# Mutating a nanobody against the Gaiavirus HTH binding protein

Target, the HTH binding protein from Gaiavirus (possibly one domain of it): MPQFIDDPRWSTENVSKIMQHNGIHSPADLAKAIPISRATLYRAFGTNWSGRATERLVEAIAVRFRVPSYLLVKESPCSAPQPTKRPESGKRNRSGSRGDR

Starting nanobody, numbered sequentially along the chain: QVQLVESGGGSVQAGGSLRLSCVASGDTSSISVMGWFRQAPGKEREGVAALFKKFDISYYADSVKGRFTVSLDNAKNTVYLQMNSLKPEDTALYYCAAAPRLDASPLGQEYYDYWGQGTQVTVSA

Folding the sequences together gives this model.
């Protein structure tokens, strides 16, 4: 999971799709599903799944709905993977416990 | 296991369109992500597009954004790649790929377990 050095923002489109799939229509509904207060969730999301993402909140949502953390936030322009480059080394984010190459 | 079969490749003039299809069979319920990759002669294989099936979330390589669209027909277990405004540099062997899990990069070929045989796309000037 990337460091949140520059207060990454939610991917509003992706978060909205994930929440809709799980029957979550508001931060109030989300508060029923994860152990974070309504007030905290409204500060983080407003009313339209937008705003600032914190590491704690990204992790809580990723674990609860079993999605990769990178789906939930916008990529930083400086750290975005280049489409024309392969991942370096044999390491993969697969079901293995470490990069098993 | 999962088997993937691509079709829809062919030859087209620059500016034209093609639609590729990828039919998945076997244990398709285990697939979370489907991707399209391409390899031109003498170049490394690169990710083109990916679709997270459950959420209908798509990712695209910068070189194809706005021109290519990935979509899914769940009833037919078929993923499509609609390629519009084709350019000669889009000429490549196109592969369909599938992964059972969501990983760090949807356009990284190392994260895909199942691969098709490829379908050729040739774009002439």
């Amino acid at each position: 999971m990337p460091q949140f050095i520059d207060d990454p923002r939610w991917s509003t489109e992706n978060v909205s799709k994930i929440m809709q799939h799980n029957g979550i229509h508001s931060p109030a509904d989300l508060a029923k599903a994860i152990p974070i207060s309504r007030a905290t969730l409204y500060r983080a999301f407003g009313t339209n799944w937008s705003g600032r993402a914190t590491e704690r909140l990204v992790e809580a949502i990723a674990v609860r709905f079993r999605v990769p953390s990178y789906l939930l936030v916008k990529e930083s322009p400086c750290s975005a993977p280049q489409p024309t480059k392969r991942p370096e080394s044999g390491k993969r984010n697969r079901s293995g416990s470490r990069g098993d190459r | 296991q999962v088997q993937l079969v691509e079709s829809g490749g062919g030859s087209v003039q620059a500016g034209g369109s093609l639609r590729l299809s990828c039919v998945a069979s076997g244990d398709t319920s285990s697939i979370s992500v489907m991707g399209w990759f391409r390899q031109a002669p003498g170049k490394e294989r690169e990710g083109v597009a990916a679709l997270f099936k459950k959420f209908d979330i798509s990712y695209y390589a910068d070189s194809v954004k706005g021109r290519f669209t990935v979509s899914l027909d769940n009833a037919k277990n078929t993923v499509y790649l609609q390629m519009n405004s084709l350019k000669p540099e889009d000429t490549a062997l196109y592969y369909c790929a599938a992964a059972p899990r969501l990983d760090a990069s949807p356009l990284g070929q190392e994260y895909y377990d199942y691969w098709g045989q490829g379908t050729q796309v040739t774009v002439s000037a």

All structures and binding outcomes here are predictions from computer models of the two proteins together, not measurements.

## Trial 1: A104Y

Is the A104Y variant predicted to bind more strongly than the starting design, the first baseline?

Result: No, about equally, so the baseline stays. In the binder's CDR3 loop, Ala104 only grazes target Tyr70. Tyr104 makes a backbone hydrogen bond to it as the pose shifts, with no clear benefit.

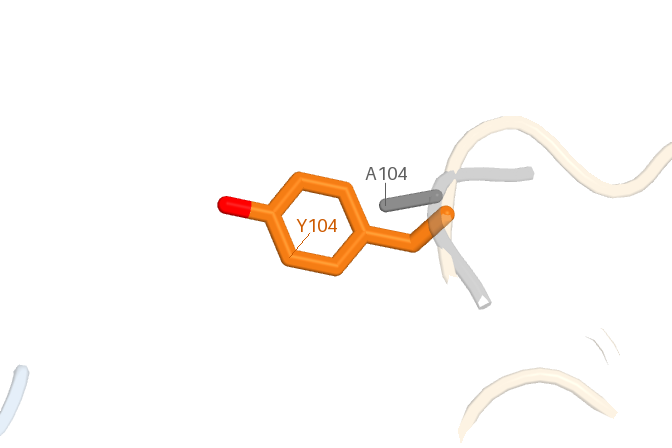
A104Y, with the old binder overlaid on the new pose, the old side chain gray and the new orange; target residues, blue elsewhere, are too distant to appear. These views use one predicted model apiece and draw its polar contacts as dashes; the text goes by what most predictions agree on, which may be fewer bonds.

## Trial 2: E110P

Is E110P expected to leave binding unaffected?

Result: Yes, essentially, and it is not kept. Neither glutamate nor proline at this CDR3 position touches the target steadily, which may explain the tolerance.

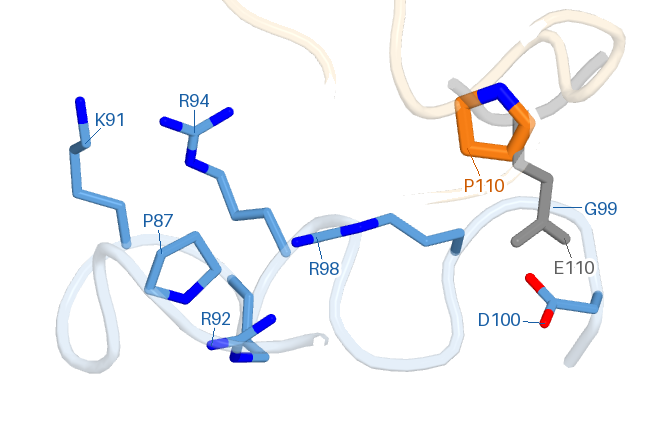
E110P, with target residues including Pro87, Lys91 and Arg92.

## Trial 3: F55E

True or false: F55E strengthens predicted binding?

Result: False; predicted binding weakens, and Phe55 stays. This CDR2 ring rests against target Ile18, His21 and Val67, whereas the glutamate variant cannot be placed reliably. A charged carboxylate probably suits this largely nonpolar patch poorly.

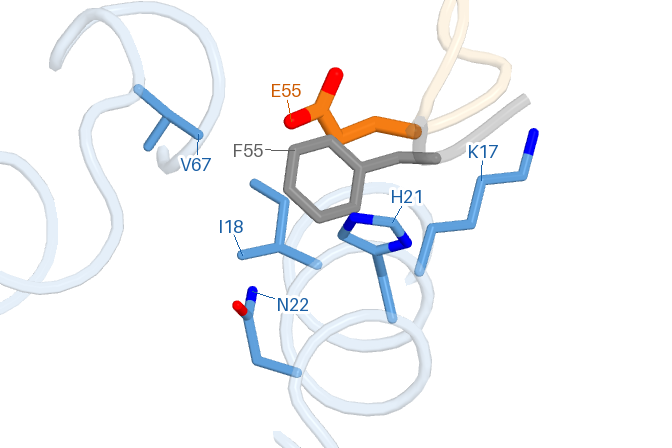
F55E, with target Lys17, Ile18, His21, Asn22 and Val67.

## Trial 4: Y111L

If built, would the Y111L variant be expected to outbind the baseline?

Result: Probably not; they come out even, and Tyr111 stays. Leucine gives up this CDR3 residue's contact with target Pro87, and binder Ile57 loses its contact with target Lys17. Neither seems essential.

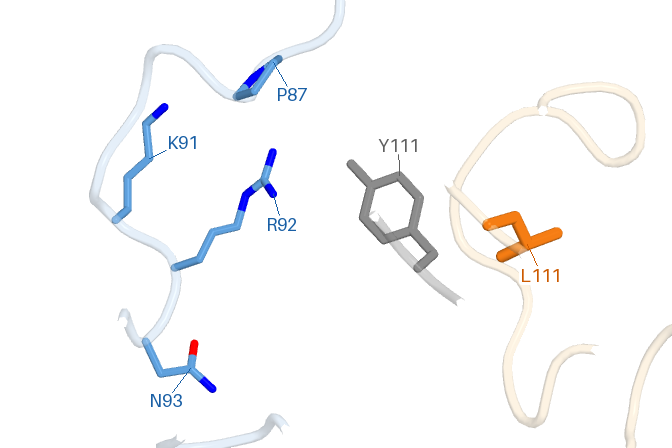
Y111L, with target Pro87, Lys91, Arg92 and Asn93.

## Trial 5: R101S

Does R101S improve the modelled fit to the target?

Result: No, predicted binding is about the same, and the baseline stands. The mutation removes a positive charge from CDR3, but neither residue holds a lasting target contact.

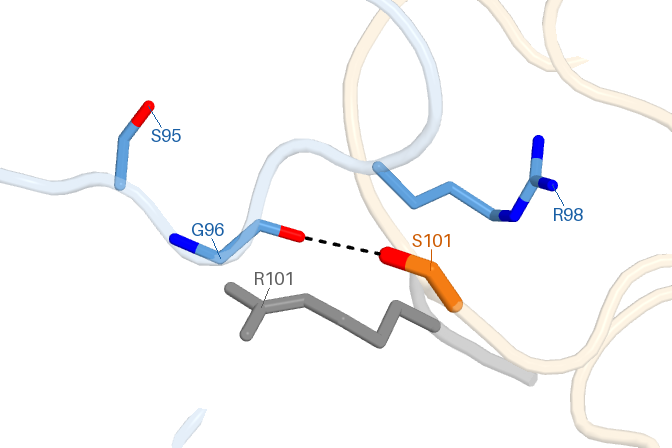
R101S, with target Ser95, Gly96 and Arg98.

## Trial 6: F55Y

What is the predicted binding outcome of F55Y?

Result: An improvement, making this the new baseline. Tyr55 keeps the ring's contacts with target Ile18, His21 and Val67, and adds hydrogen bonds to Asn22 and the backbone of Phe65. Its hydroxyl probably satisfies polar groups at the edge of the patch, outweighing the contact lost between binder Ile57 and target Lys17.

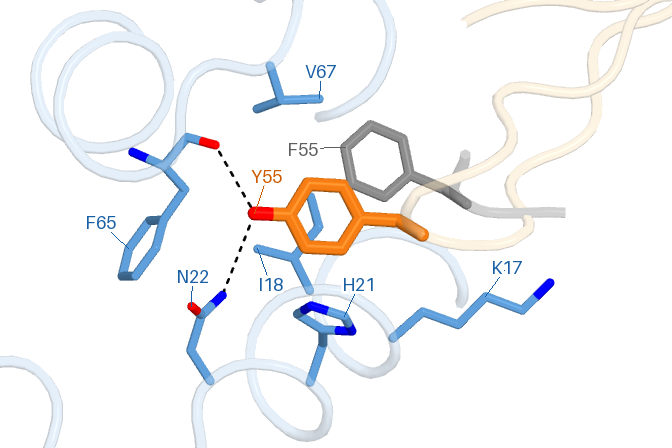
F55Y, with target Ile18, His21, Asn22, Phe65 and Val67.

## Trial 7: A104P

Is the A104P variant a stronger predicted binder than the baseline, which now carries Tyr55?

Result: No, roughly equivalent, so Ala104 stays. In this baseline, its backbone hydrogen-bonds to target Tyr70. Proline, which has no backbone NH, only brushes Tyr70 and Pro81. A contact gained between binder Tyr59 and target Leu71 may compensate.

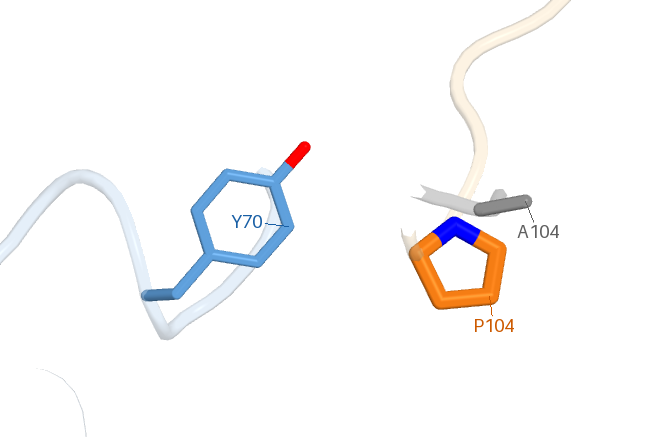
A104P beside target Tyr70, with the old binder overlaid on the new pose.

## Trial 8: Y55T

Would Y55T leave predicted binding unaffected?

Result: No, predicted binding drops sharply, and Tyr55 stays. The variant has no dependable placement on the target. Threonine retains a hydroxyl but is probably too short to cover target Ile18, His21 and Val67 or reach tyrosine's hydrogen-bond partners.

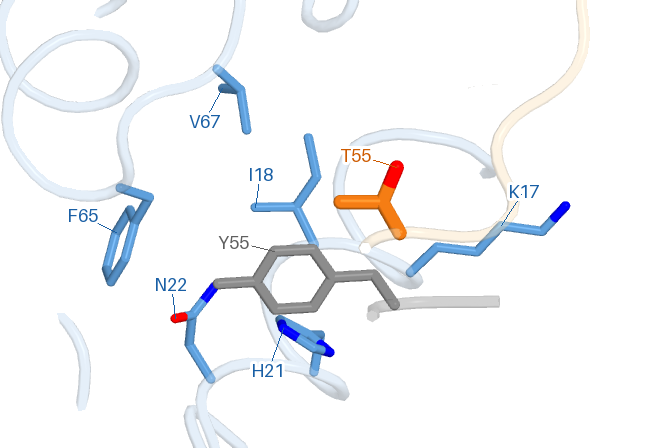
Y55T, with target Ile18, His21, Asn22, Phe65 and Val67.

## Trial 9: P106V

True or false: P106V strengthens modelled binding?

Result: False; modelled binding is essentially unchanged, and Pro106 stays. This CDR3 proline lies against target Tyr70, which valine hardly reaches. The shifted pose may offset that loss by bringing binder Tyr59 against target Leu71 and forming a salt bridge between binder Lys65 and target Glu75.

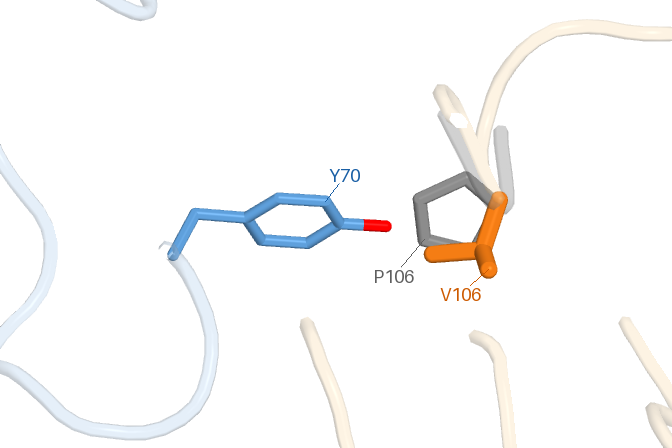
P106V, with target Tyr70.

## Trial 10: L102W

Would a nanobody carrying L102W be expected to beat the baseline at binding?

Result: Probably not; they are about level, so the baseline holds. Leu102 in CDR3 skims target Pro68 and Tyr70, while tryptophan settles against Val67 and Pro68. The contacts do not explain why this closer packing brings no gain.

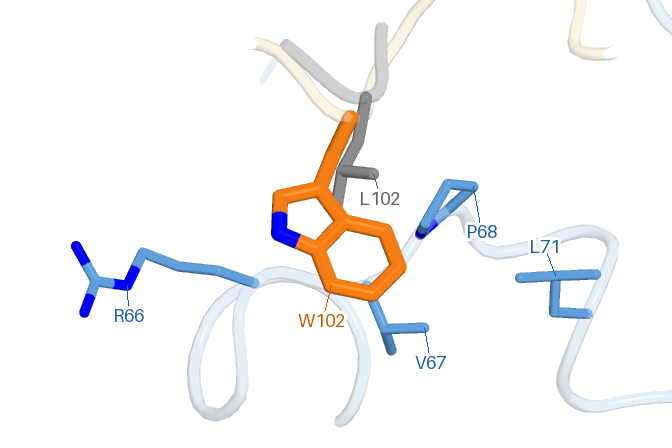
L102W near target Arg66, Val67, Pro68 and Leu71, with the old binder overlaid on the new pose.

## Trial 11: Y59F

Does Y59F improve complementarity at the modelled interface?

Result: No, predicted binding holds steady, and Tyr59 stays. Without the hydroxyl, this CDR2 ring goes from grazing target Tyr70 and Leu71 to sitting against them. Binder Leu102 also meets Leu71, and the backbone hydrogen bond to Tyr70 passes from binder Ala104 to Asp103. However, binder Tyr55 loses its bond to target Phe65, so gains and losses may cancel.

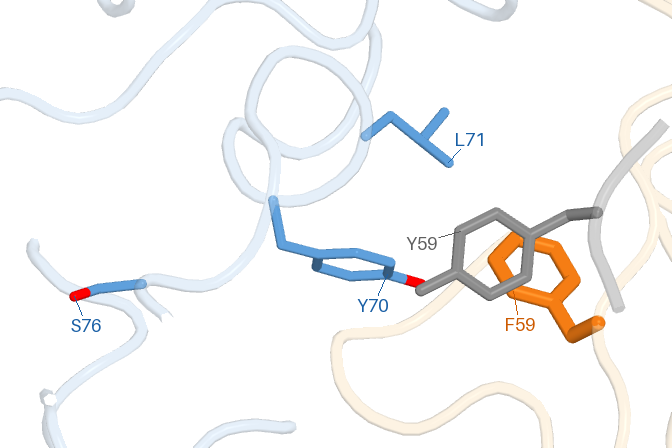
Y59F, with target Tyr70, Leu71 and Ser76.

## Trial 12: Y55R

What does Y55R do to predicted binding?

Result: It causes a large reduction and is discarded. Tyrosine's packing and hydrogen bonds give way to an uncertain pose. Arginine is long and can donate hydrogen bonds, but a flexible, charged chain probably cannot replace a ring against target Ile18 and Val67.

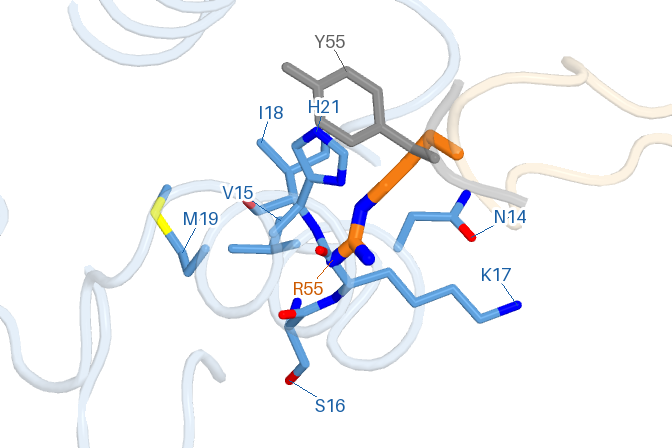
Y55R overlaid on the earlier pose, with target residues including Lys17, Ile18 and His21.

## Trial 13: Y55S

Is the Y55S variant predicted to bind more tightly than the baseline?

Result: No, far more weakly, so Tyr55 remains. No reliable pose emerges. As with threonine, a hydroxyl seems of little use without the ring that covers the target's nonpolar patch and carries it toward Asn22 and Phe65.

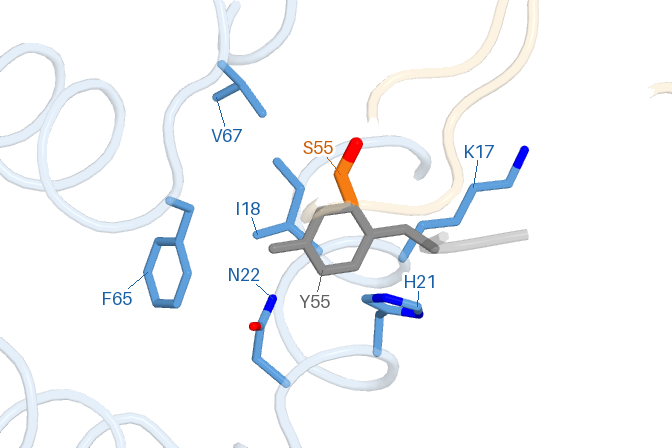
Y55S, with target Ile18, His21, Asn22, Phe65 and Val67.

## Trial 14: F52L

Is it true that F52L leaves computed binding unaffected?

Result: No, computed binding falls, and Phe52 stays. This CDR2 ring spans target Pro68, Tyr70 and Leu71, while leucine reaches only Leu71. Binder Tyr55 also loses its hydrogen bond to target Asn22, although binder Tyr59 gains contact with Leu71. The broader ring may both cover this surface and help position the loop.

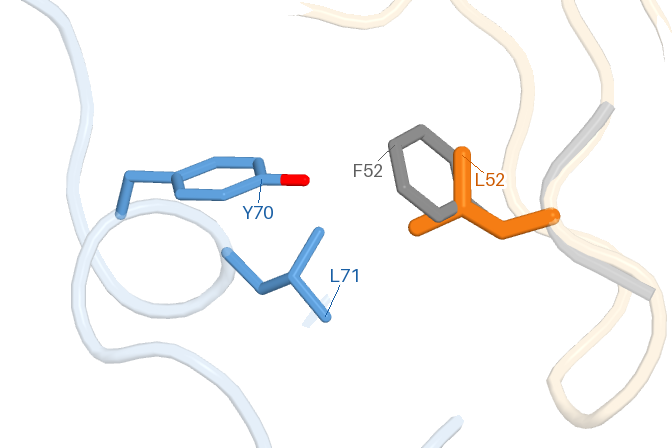
F52L near target Tyr70 and Leu71, with the old binder overlaid on the new pose.

## Trial 15: L102N

True or false: L102N strengthens predicted binding?

Result: True, predicted binding improves, and L102N joins F55Y in the baseline. Where leucine only brushes target Pro68 and Tyr70, asparagine rests on Pro68 and hydrogen-bonds to the backbone of Arg66. Since tryptophan brings no gain, a compact polar group seems to suit this target loop better than bulk.

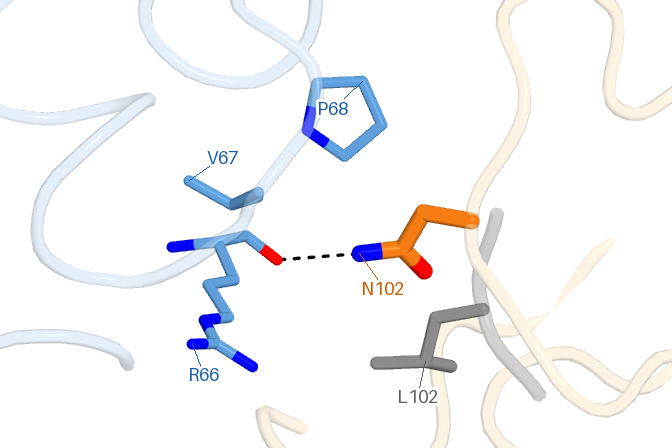
L102N, with target Arg66, Val67 and Pro68.

## Trial 16: D103P

If built, would the D103P variant be expected to bind better than this baseline?

Result: Most likely, yes, and it becomes the baseline. Asp103 in CDR3 makes only glancing contact with target Pro68, whereas Pro103 forms a backbone hydrogen bond to target Tyr70. Proline may hold the loop in a shape that presents its carbonyl, though removing the charge could also contribute.

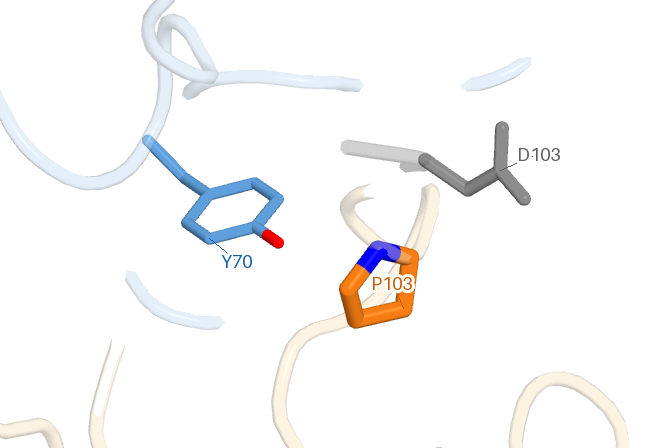
D103P, with target Tyr70.

## Trial 17: S29D

Does S29D make the modelled interface more complementary?

Result: No, predicted binding shows no meaningful shift, and Ser29 stays. Neither residue at this CDR1 position engages the target consistently, so the added charge probably has no partner.

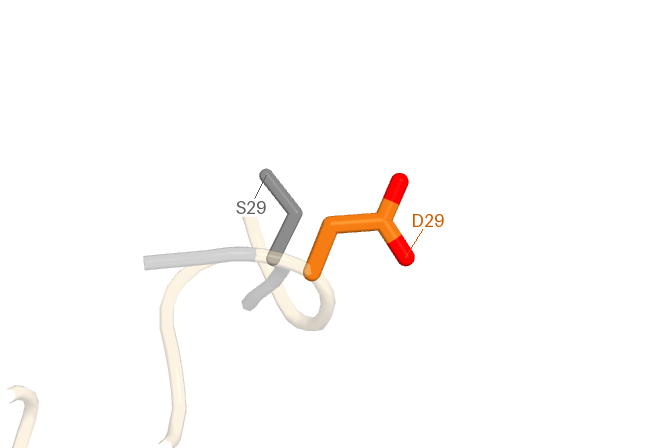
S29D, with no target residue near enough to show.

## The best design

The best design carries F55Y, L102N and D103P. It has a confidently modelled interface and is predicted to bind far better than the starting nanobody.

Final sequence: QVQLVESGGGSVQAGGSLRLSCVASGDTSSISVMGWFRQAPGKEREGVAALFKKYDISYYADSVKGRFTVSLDNAKNTVYLQMNSLKPEDTALYYCAAAPRNPASPLGQEYYDYWGQGTQVTVSA

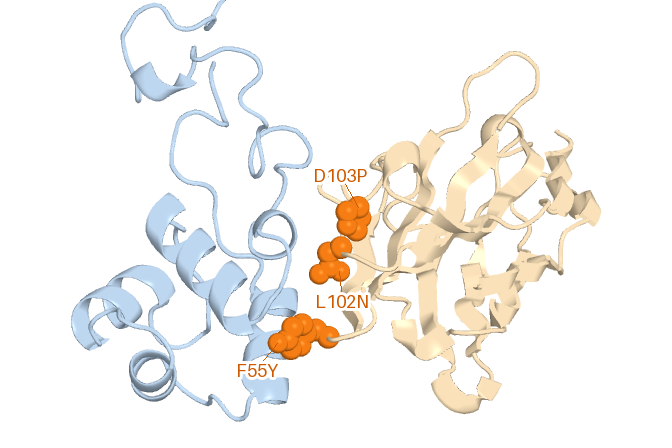
The whole final complex, with the target pale blue, the binder pale orange and the side chains from F55Y, L102N and D103P as orange spheres.

## What does this target want from a binder?

The predictions favor two aromatic anchors in CDR2. Binder Tyr55 lies against target Ile18, His21, Phe65 and Val67, and hydrogen-bonds to Asn22 and the Phe65 backbone. Binder Phe52 covers target Pro68, Tyr70 and Leu71. Two unmutated neighbors add support: Asp56 makes a backbone hydrogen bond to target Lys17, and Ile57 contacts target Asn14, Ile18 and Leu71.

In CDR3, the predictions favor a small polar asparagine at 102, against target Pro68, and a proline at 103, whose backbone bonds to target Tyr70. The bond from Asn102 to target Arg66 is absent from the final model, so it may not be the whole reason asparagine helps. Binder Pro106 also rests on Tyr70, though valine is tolerated.

The mutations tried at binder positions 29, 59, 101, 104, 110 and 111 make little predicted difference, as does extra bulk at 102. The predictions argue against trading the ring at 52 for leucine and, above all, against short or charged side chains at 55.